The starting design was a 79-residue minibinder with two helices resting against a largely helical target, an HTH marR-type domain-containing protein from Candidatus Methanomassiliicoccus intestinalis.

Target: MPDEEMVPEWKMFLPSYVHTVSKYITQKSAETLKQYNLKACYLPYLVTLFQKGNATMKELTEQTGTDKSNTTRMISELRERGIVADDRKNKNSKKYNVHLTEQGRELVIKSKNEFESSIDVLFSDLSAEELSTLIKIMKKTQDSIKGK

Starting design: SKPKKPVKVLLALFIRPYLNPKIKEYRKALKEAEEDDDDDDDDDDDDDDDDGGGGNDELIEELNLLIAVRYFFFFMIFN

Predicted complex (target, then binder):
């Protein structure tokens, strides 16, 4: 390979492209979260509750890969904002489930839709044929790595 | 307003080769930063620059953002 004379344009382009796309995606995620006044650290809890409907604090801690202290703090913040609620009958109940309120579910769906719109922009200029070709290429390169 | 099927496939193809390794990279960087702090605690009081926490705070924030992106991706792919 002529590595001392010139790096082929595609070798320069591919890392730059990956960086550009990744930066766009993370920036749009941050903008969506800010638009809805959500911290990034809430997302594991919000999506988990959206998918499960109900979960105990222990289940949330395990599913999010965090610790109990962090789960308690995040759920407390979300509860004060009316995004989550618990099903306790009495204040002194030792075991209870946490769930998204109706307001919380709407917020999660709106956040997902806003993020989704940003991602659609990323691919909006590609035809169905170009998308299919891109997918084939990406799978091919992933398969090459898998054999190593 | 669901994403087009090809977009879901592209997002799924980003998770394993790009997103997951990036999250692992940030987790490793945070673990190493904590170990370096632990190794140099002889109380020489040469730690007059408290900005080390600022660097870790940005690593933590970026890690949380990458994890949130991954949750958004899963949400889009499966819902």
């Amino acid at each position: 390979m002529p590595d001392e004379e010139m790096v082929p344009e595609w070798k320069m382009f591919l890392p730059s492209y990956v960086h550009t796309v990744s930066k766009y995606i993370t920036q749009k995620s941050a903008e969506t979260l800010k638009q809805y006044n959500l911290k990034a650290c809430y997302l594991p809890y919000l999506v988990t509750l959206f998918q499960k409907g109900n979960a105990t604090m222990k289940e949330l801690t395990e599913q999010t890969g965090t610790d109990k202290s962090n789960t308690t703090r995040m759920i407390s913040e979300l509860r004060e904002r009316g995004i989550v609620a618990d099903d306790r009958k009495n204040k002194n109940s030792k075991k209870y489930n946490v769930h998204l309120t109706e307001q919380g579910r709407e917020l999660v769906i709106k956040s997902k839709n806003e993020f989704e719109s940003s991602i659609d922009v990323l691919f909006s200029d590609l035809s169905a044929e170009e998308l299919s070709t891109l997918i084939k290429i990406m799978k091919k390169t992933q398969d090459s790595i898998k054999g190593k | 307003s669901k994403p087009k099927k090809p977009v879901k496939v592209l997002l799924a193809l980003f998770i394993r080769p790009y997103l997951n390794p990036k999250i692992k990279e940030y987790r490793k960087a945070l673990k190493e930063a904590e170990e370096d702090d632990d190794d140099d605690d002889d109380d020489d009081d040469d730690d007059d620059d408290d900005d080390g926490g600022g660097g870790n705070d940005e690593l933590i924030e970026e890690l949380n953002l990458l994890i949130a992106v991954r949750y958004f991706f899963f949400f889009m792919i499966f819902n």

The binder's first helix lay against hydrophobic target residues including Val21, Phe123, Ile135 and Met138. Its second ran past target Thr26 and Ala40 toward Val47 and Phe115. Every structure here was computed, and every verdict on binding came from a prediction rather than a measurement.

## Mutant 1

The first mutations were Pro21Gly and Phe72Gln. Binder Pro21 had no lasting target contact, while Phe72 sat against target Leu33, Leu43, Ser111, Lys112 and Phe115.

The mutant came out ahead in the prediction and became the baseline. Gln72 hydrogen-bonded to target Ser29 while still touching Leu43 and Phe115, and binder Lys8 gained salt bridges to target Glu116 and Asp120. An amide may suit this partly polar pocket, although Gly21, which made no contact, could have helped by relaxing the backbone.

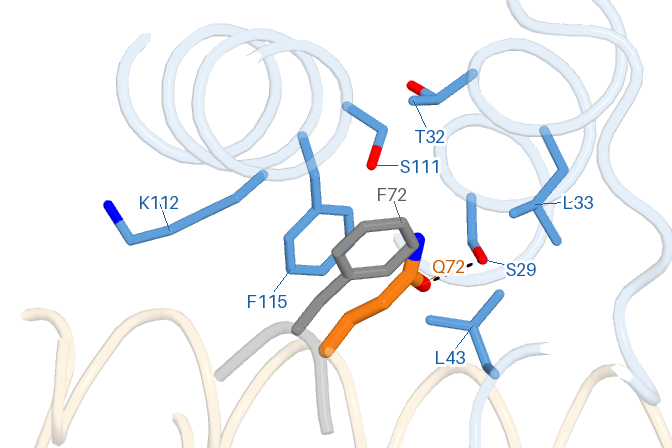
Phe72Gln near target Ser29, Leu43 and Phe115, with the old side chain gray, the new one orange and target residues blue. Throughout, dashed lines are the polar contacts of just the one model drawn; the text goes by what most predictions agree on, which may be fewer bonds.

## Mutant 2

Next came Ala12Leu and Ile15Ala, in the first helix. Ala12 had no steady partner, and Ile15 grazed target Val18, Val21 and Ser22.

This was a poorer predicted binder. Leu12 found nothing to touch, and Ala15 only brushed target Ser22. Trimming the isoleucine may have removed light but useful hydrophobic cover.

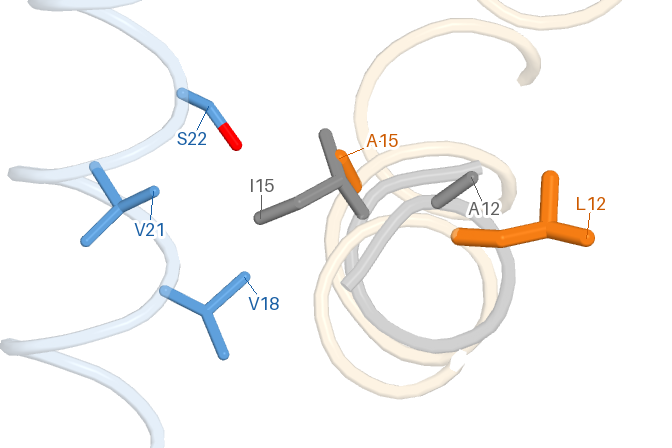
Ile15Ala and Ala12Leu, with target Val18, Val21 and Ser22.

## Mutant 3

Leu66Gly and Tyr71Leu changed the second helix, where Leu66 skimmed target Thr26 and Tyr71 lay on target Pro44 and Val47.

The calculation strongly disfavored the pair and gave no reliable placement for the binder. Glycine tends to destabilize helices, and leucine lacks a ring's flat face, so either could have been responsible.

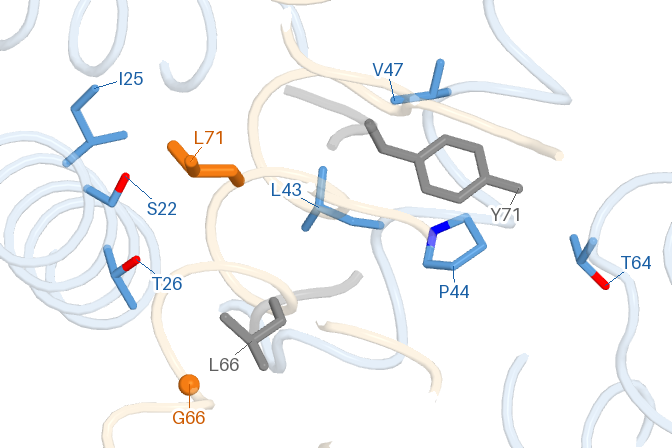
Tyr71Leu and Leu66Gly laid onto the baseline pose, with target Thr26, Pro44 and Val47.

## Mutant 4

This mutant combined Leu13Val with Met76Glu. Leu13 just reached target Gln142, and Met76 rested on target Phe115, Glu116 and Ile119.

It was inferior by the score. Val13 settled against target Gln142, but Glu76 put a negative charge near target Glu116. Repulsion in place of nonpolar packing was a plausible cause.

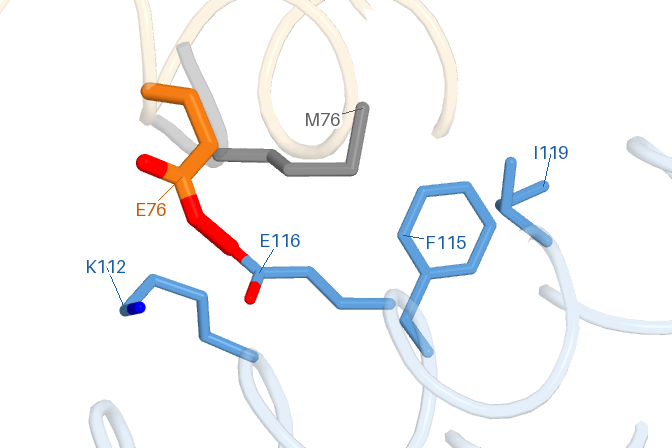
Met76Glu beside target Phe115, Glu116 and Ile119.

## Mutant 5

Ile67Leu and Tyr71Phe were both conservative mutations. Ile67 lightly touched target Pro44, and Tyr71 covered target Pro44 and Val47.

The mutant fell far behind in the prediction. Phe71 kept the tyrosine's partners, Leu67 lost its slight contact, and binder Lys8 lost its salt bridge to target Asp120. These modest changes did not explain so large a drop.

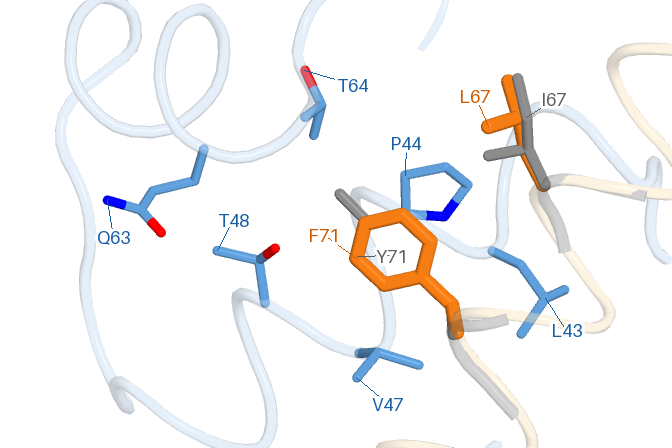
Tyr71Phe and Ile67Leu, with target Pro44, Val47 and Thr48.

## Mutant 6

Here the mutations were Lys8Arg and Leu66Gln. Lys8 formed salt bridges with target Glu116 and Asp120, while Leu66 brushed target Thr26.

The result was expected to be a weaker binder. Gln66 gained a hydrogen bond to target Thr26, but Arg8 held no steady contact. Positive charge alone was apparently not enough, and lysine's geometry may fit that acidic pair better.

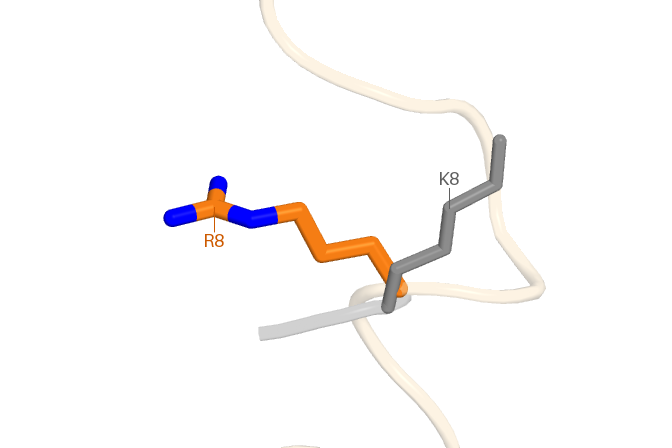
Lys8Arg, with the old binder laid onto the new pose and no target residue near enough to draw.

## Mutant 7

Phe14Gln was paired with Ile67Leu. Phe14 leaned on target Met138, and Ile67 grazed target Pro44.

The calculation disfavored this mutant. Gln14 still touched target Met138, while Leu67 again lost contact. A polar amide may be a poorer neighbor for methionine, but Leu67 had now appeared in two losing mutants and was also suspect.

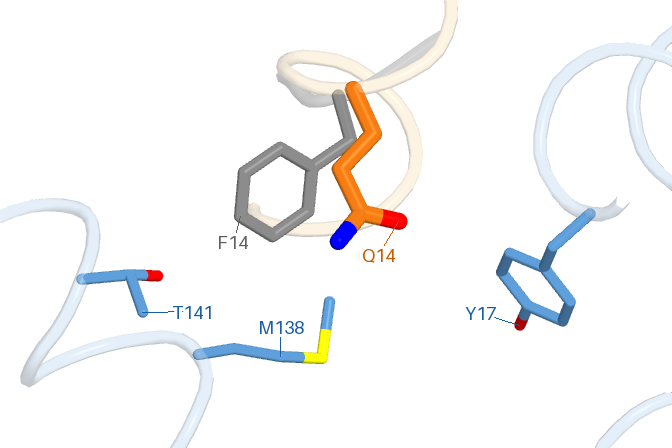
Phe14Gln among target Tyr17, Met138 and Thr141.

## Mutant 8

Leu10Arg and Leu65Thr replaced a leucine in each helix. Leu10 touched target Ile135 and Met138, and Leu65 nestled among target Thr26, Ser29, Ala30 and Ala40.

This was a much poorer predicted binder. Arg10 retained only target Ile135, and Thr65 only target Thr26. Both a charge on a greasy surface and a shortened side chain probably cost packing.

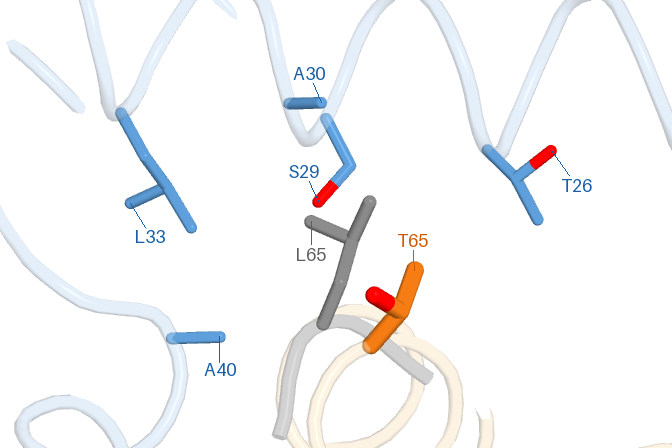
Leu65Thr, with target Thr26, Ser29, Ala30 and Ala40.

## Mutant 9

The next pair was Ala68Leu and Phe75His. Ala68 fitted against target Ala40 and Leu43, and Phe75 against target Val47, Phe50, Val108 and Lys112.

The mutant was far inferior by the score, with no trustworthy pose. Leucine may have crowded a space sized for alanine, and histidine may have been too polar for phenylalanine's pocket.

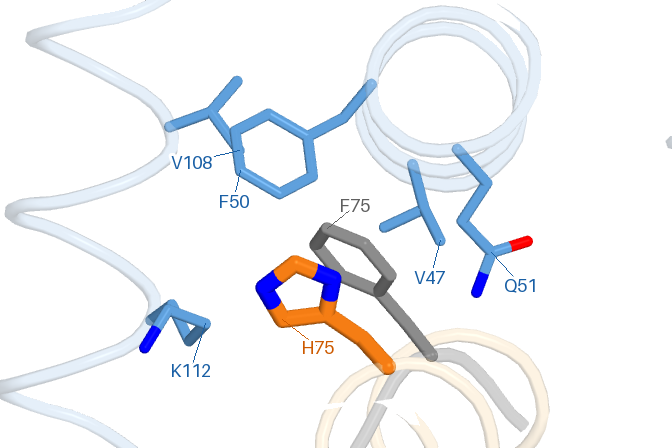
Phe75His among target Val47, Phe50, Val108 and Lys112.

## Mutant 10

Pro3Asp and Lys4Tyr altered the binder's N-terminal end. Pro3 had no stable contact, and Lys4 only skimmed target Asp120.

The mutant was expected to be a stronger binder, and it became the baseline, carrying Gly21 and Gln72 with it. Tyr4 lay against target Asp120, Phe123 and Leu131, while Asp3 grazed Leu131. Binder Lys2 now hydrogen-bonded to the backbone of target Leu126 and touched Ser127 and Leu131. The ring probably extended the hydrophobic interface, though Asp3 may have helped position the tail.

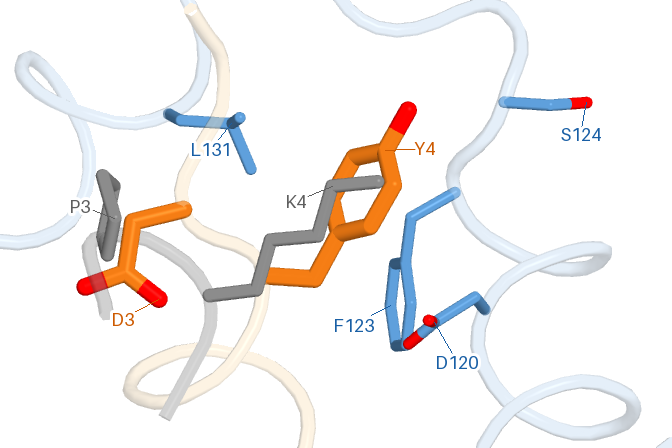
Lys4Tyr and Pro3Asp, with target Asp120, Phe123 and Leu131.

## Mutant 11

Tyr18Glu came with Leu66Tyr. Tyr18 rested on target Val18 and Ser22, and Leu66 lightly met target Thr26.

The pair came out far behind in the prediction, and the binder could not be placed with confidence. Glutamate would be a poor cover for valine, though the added bulk at position 66 might also have interfered.

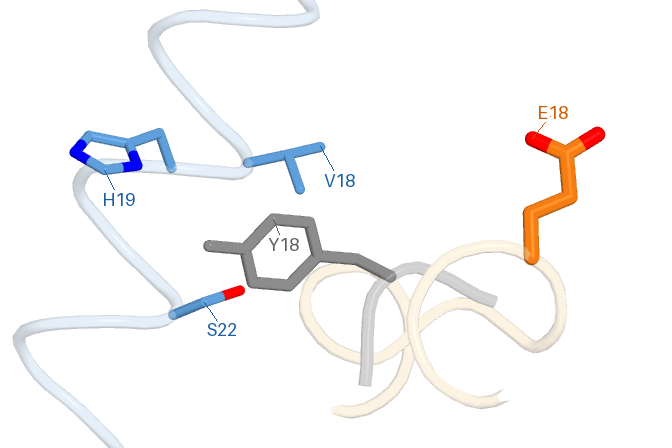
Tyr18Glu laid onto the baseline pose, with target Val18, His19 and Ser22.

## Mutant 12

This mutant carried Leu11Asn and Asn64Ala. Leu11 sat among target Tyr17, Val21, Ile25 and Phe123, and Asn64 touched target Ala40 and Cys41.

It was heavily disfavored by the calculation. Ala64 kept both partners, but Asn11 had no steady contact, and binder Lys2 lost its hold. Withdrawing leucine from a hydrophobic cluster was the likelier cause.

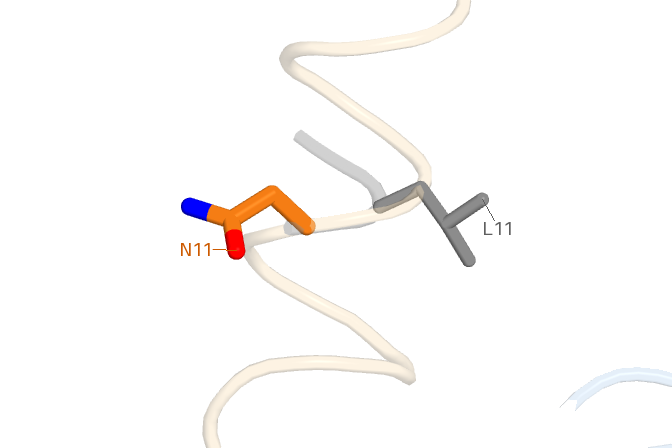
Leu11Asn, with the old binder laid onto the new pose and no target residue within drawing range.

## Mutant 13

Then came Gln72Tyr and Phe75Arg. Gln72 hydrogen-bonded to target Ser29 and touched Phe115, while Phe75 occupied the pocket of target Val47, Phe50, Val108 and Lys112.

The prediction put this mutant far behind. Tyr72 touched more of the target but lost the hydrogen bond. Arg75 kept target Val47 and turned to Gln51, leaving the rest of the pocket. As with histidine, a polar replacement at 75 seemed ill suited, though neither was tested alone.

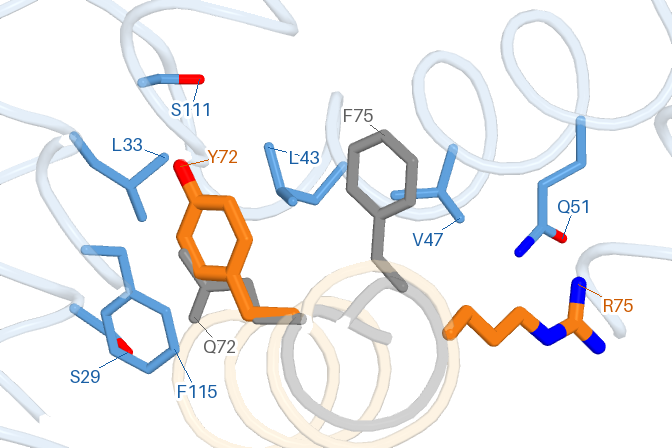
Gln72Tyr and Phe75Arg, with target Ser29, Val47, Gln51 and Phe115.

## Mutant 14

Val69Ala was combined with Tyr71Phe. Val69 touched target Thr26, and Tyr71 still covered target Pro44 and Val47.

The two designs were about level by the score, so the baseline stayed. Both new residues kept the old partners. The tyrosine hydroxyl therefore looked dispensable here, which cast more suspicion on Ile67Leu in mutant 5, although the baselines differed.

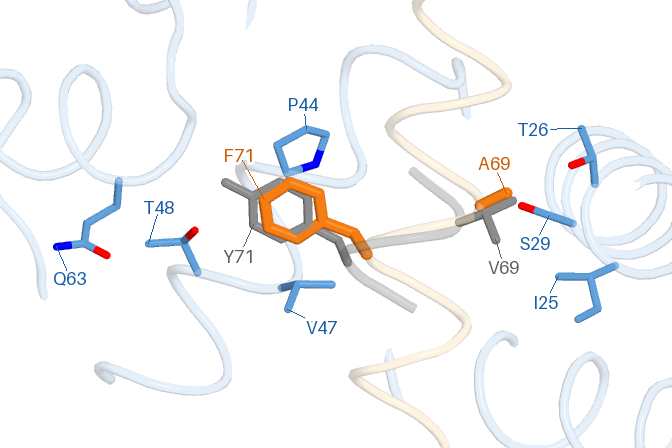
Tyr71Phe and Val69Ala, with target Thr26, Pro44 and Val47.

## Mutant 15

Leu65Ile and Phe73Val introduced beta-branched side chains. Leu65 lay against target Thr26, Ser29 and Ala30, and Phe73 against target Ile25 and Phe115.

A poorer predicted binder resulted. The pose shifted, both new residues made only glancing contact, and binder Lys2 let go. Hydrophobicity alone seemed insufficient without the right shape and reach.

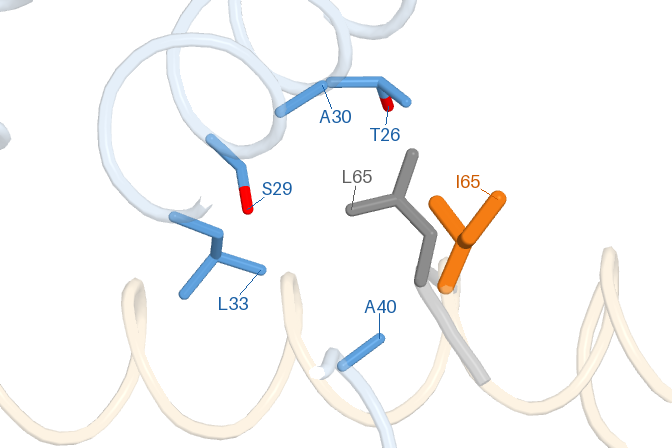
Leu65Ile beside target Thr26, Ser29, Ala30 and Ala40.

## Mutant 16

Val7Ala and Phe74Ala shortened two side chains. Val7 touched target Phe123 and Leu131, and Phe74 touched target Val47 and Gln51.

The calculation was essentially indifferent, and the baseline remained. Ala7 kept target Phe123, whereas Ala74 lost contact. The missing contacts apparently added little, or were offset as binder Phe73 reached target Ile119.

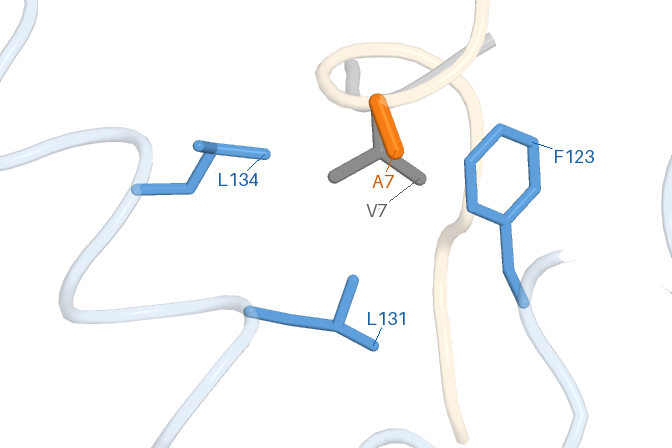
Val7Ala near target Phe123, Leu131 and Leu134.

## Mutant 17

Leu11Gly was joined by Gln72Leu. Leu11 filled the cluster of target Tyr17, Val21, Ile25 and Phe123, and Gln72 supplied the hydrogen bond to target Ser29.

This was expected to be a much weaker binder. The pose moved and Gly11 had no lasting contact, while Leu72 touched target Leu43 and Phe115 without the hydrogen bond. Both losses echoed earlier mutants, and both may have contributed.

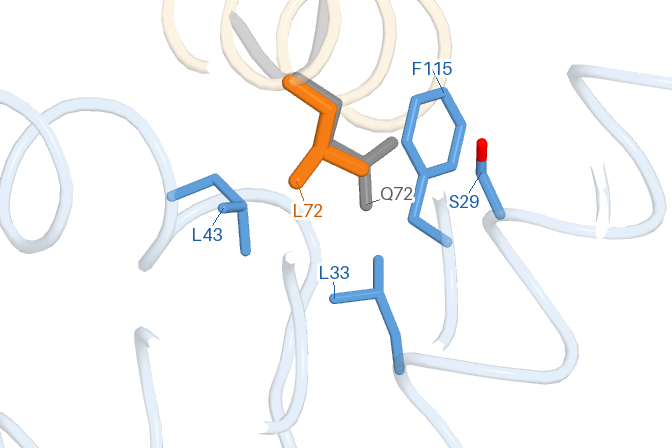
Gln72Leu among target Ser29, Leu33, Leu43 and Phe115.

## Mutant 18

The mutations here were Leu65Phe and Tyr71Gln. Leu65 rested on target Thr26, Ser29 and Ala30, and Tyr71 on target Pro44 and Val47.

The mutant proved far inferior by the score, and no dependable pose emerged. Phenylalanine may have been the wrong shape for leucine's site, and position 71 had again lost its aromatic ring.

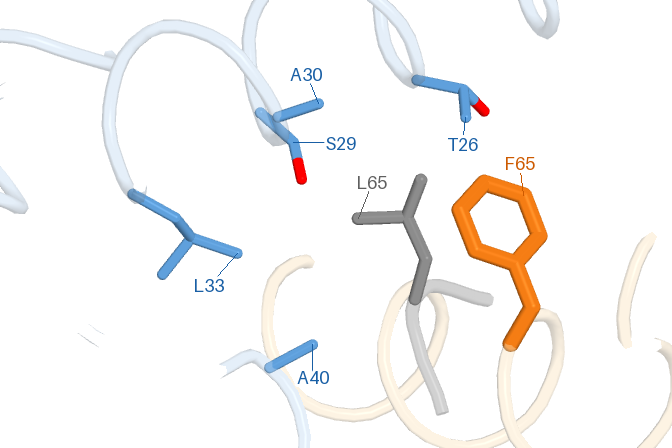
Leu65Phe, with target Thr26, Ser29, Ala30 and Ala40.

## The final design

Mutant 10 was the best overall, carrying Pro3Asp, Lys4Tyr, Pro21Gly and Phe72Gln. It came out ahead of the start in the prediction, with a confidently modelled interface.

Final design: SKDYKPVKVLLALFIRPYLNGKIKEYRKALKEAEEDDDDDDDDDDDDDDDDGGGGNDELIEELNLLIAVRYQFFFMIFN

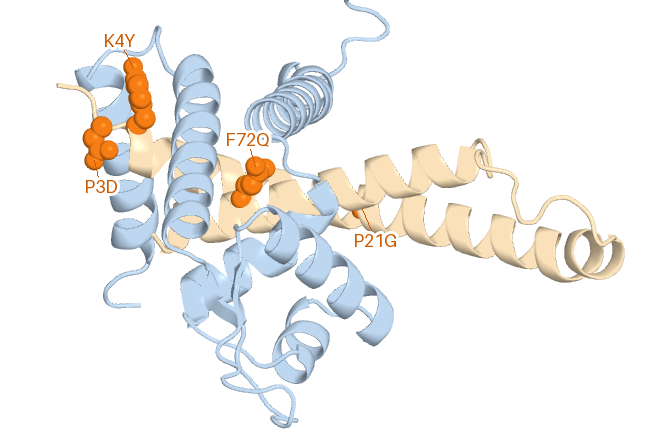
The final complex, with the target pale blue, the binder pale orange and side chains that differ from the start as orange spheres.

Because mutations came in pairs, the preferences at single positions remained inferences. On the binder's first helix, the predictions favored tyrosine at 4 against target Phe123 and Leu131, lysine at 8 facing target Glu116 and Asp120, and leucine at 11 in the cluster around target Val21. They also supported nonpolar or aromatic side chains at 10, 14 and 18.

On the second helix, they favored leucine at 65 against target Thr26 and Ala30, a small residue at 68, and an aromatic ring at 71 over target Pro44 and Val47. Glutamine was preferred at 72, where it bonded to target Ser29, and phenylalanine at 73 and 75. Binder positions 7, 69 and 74 tolerated alanine.

The predictions argued against polar or charged residues in the hydrophobic pockets, an acid beside target Glu116, and assuming that a similar side chain, such as arginine for lysine or isoleucine for leucine, would fit equally well.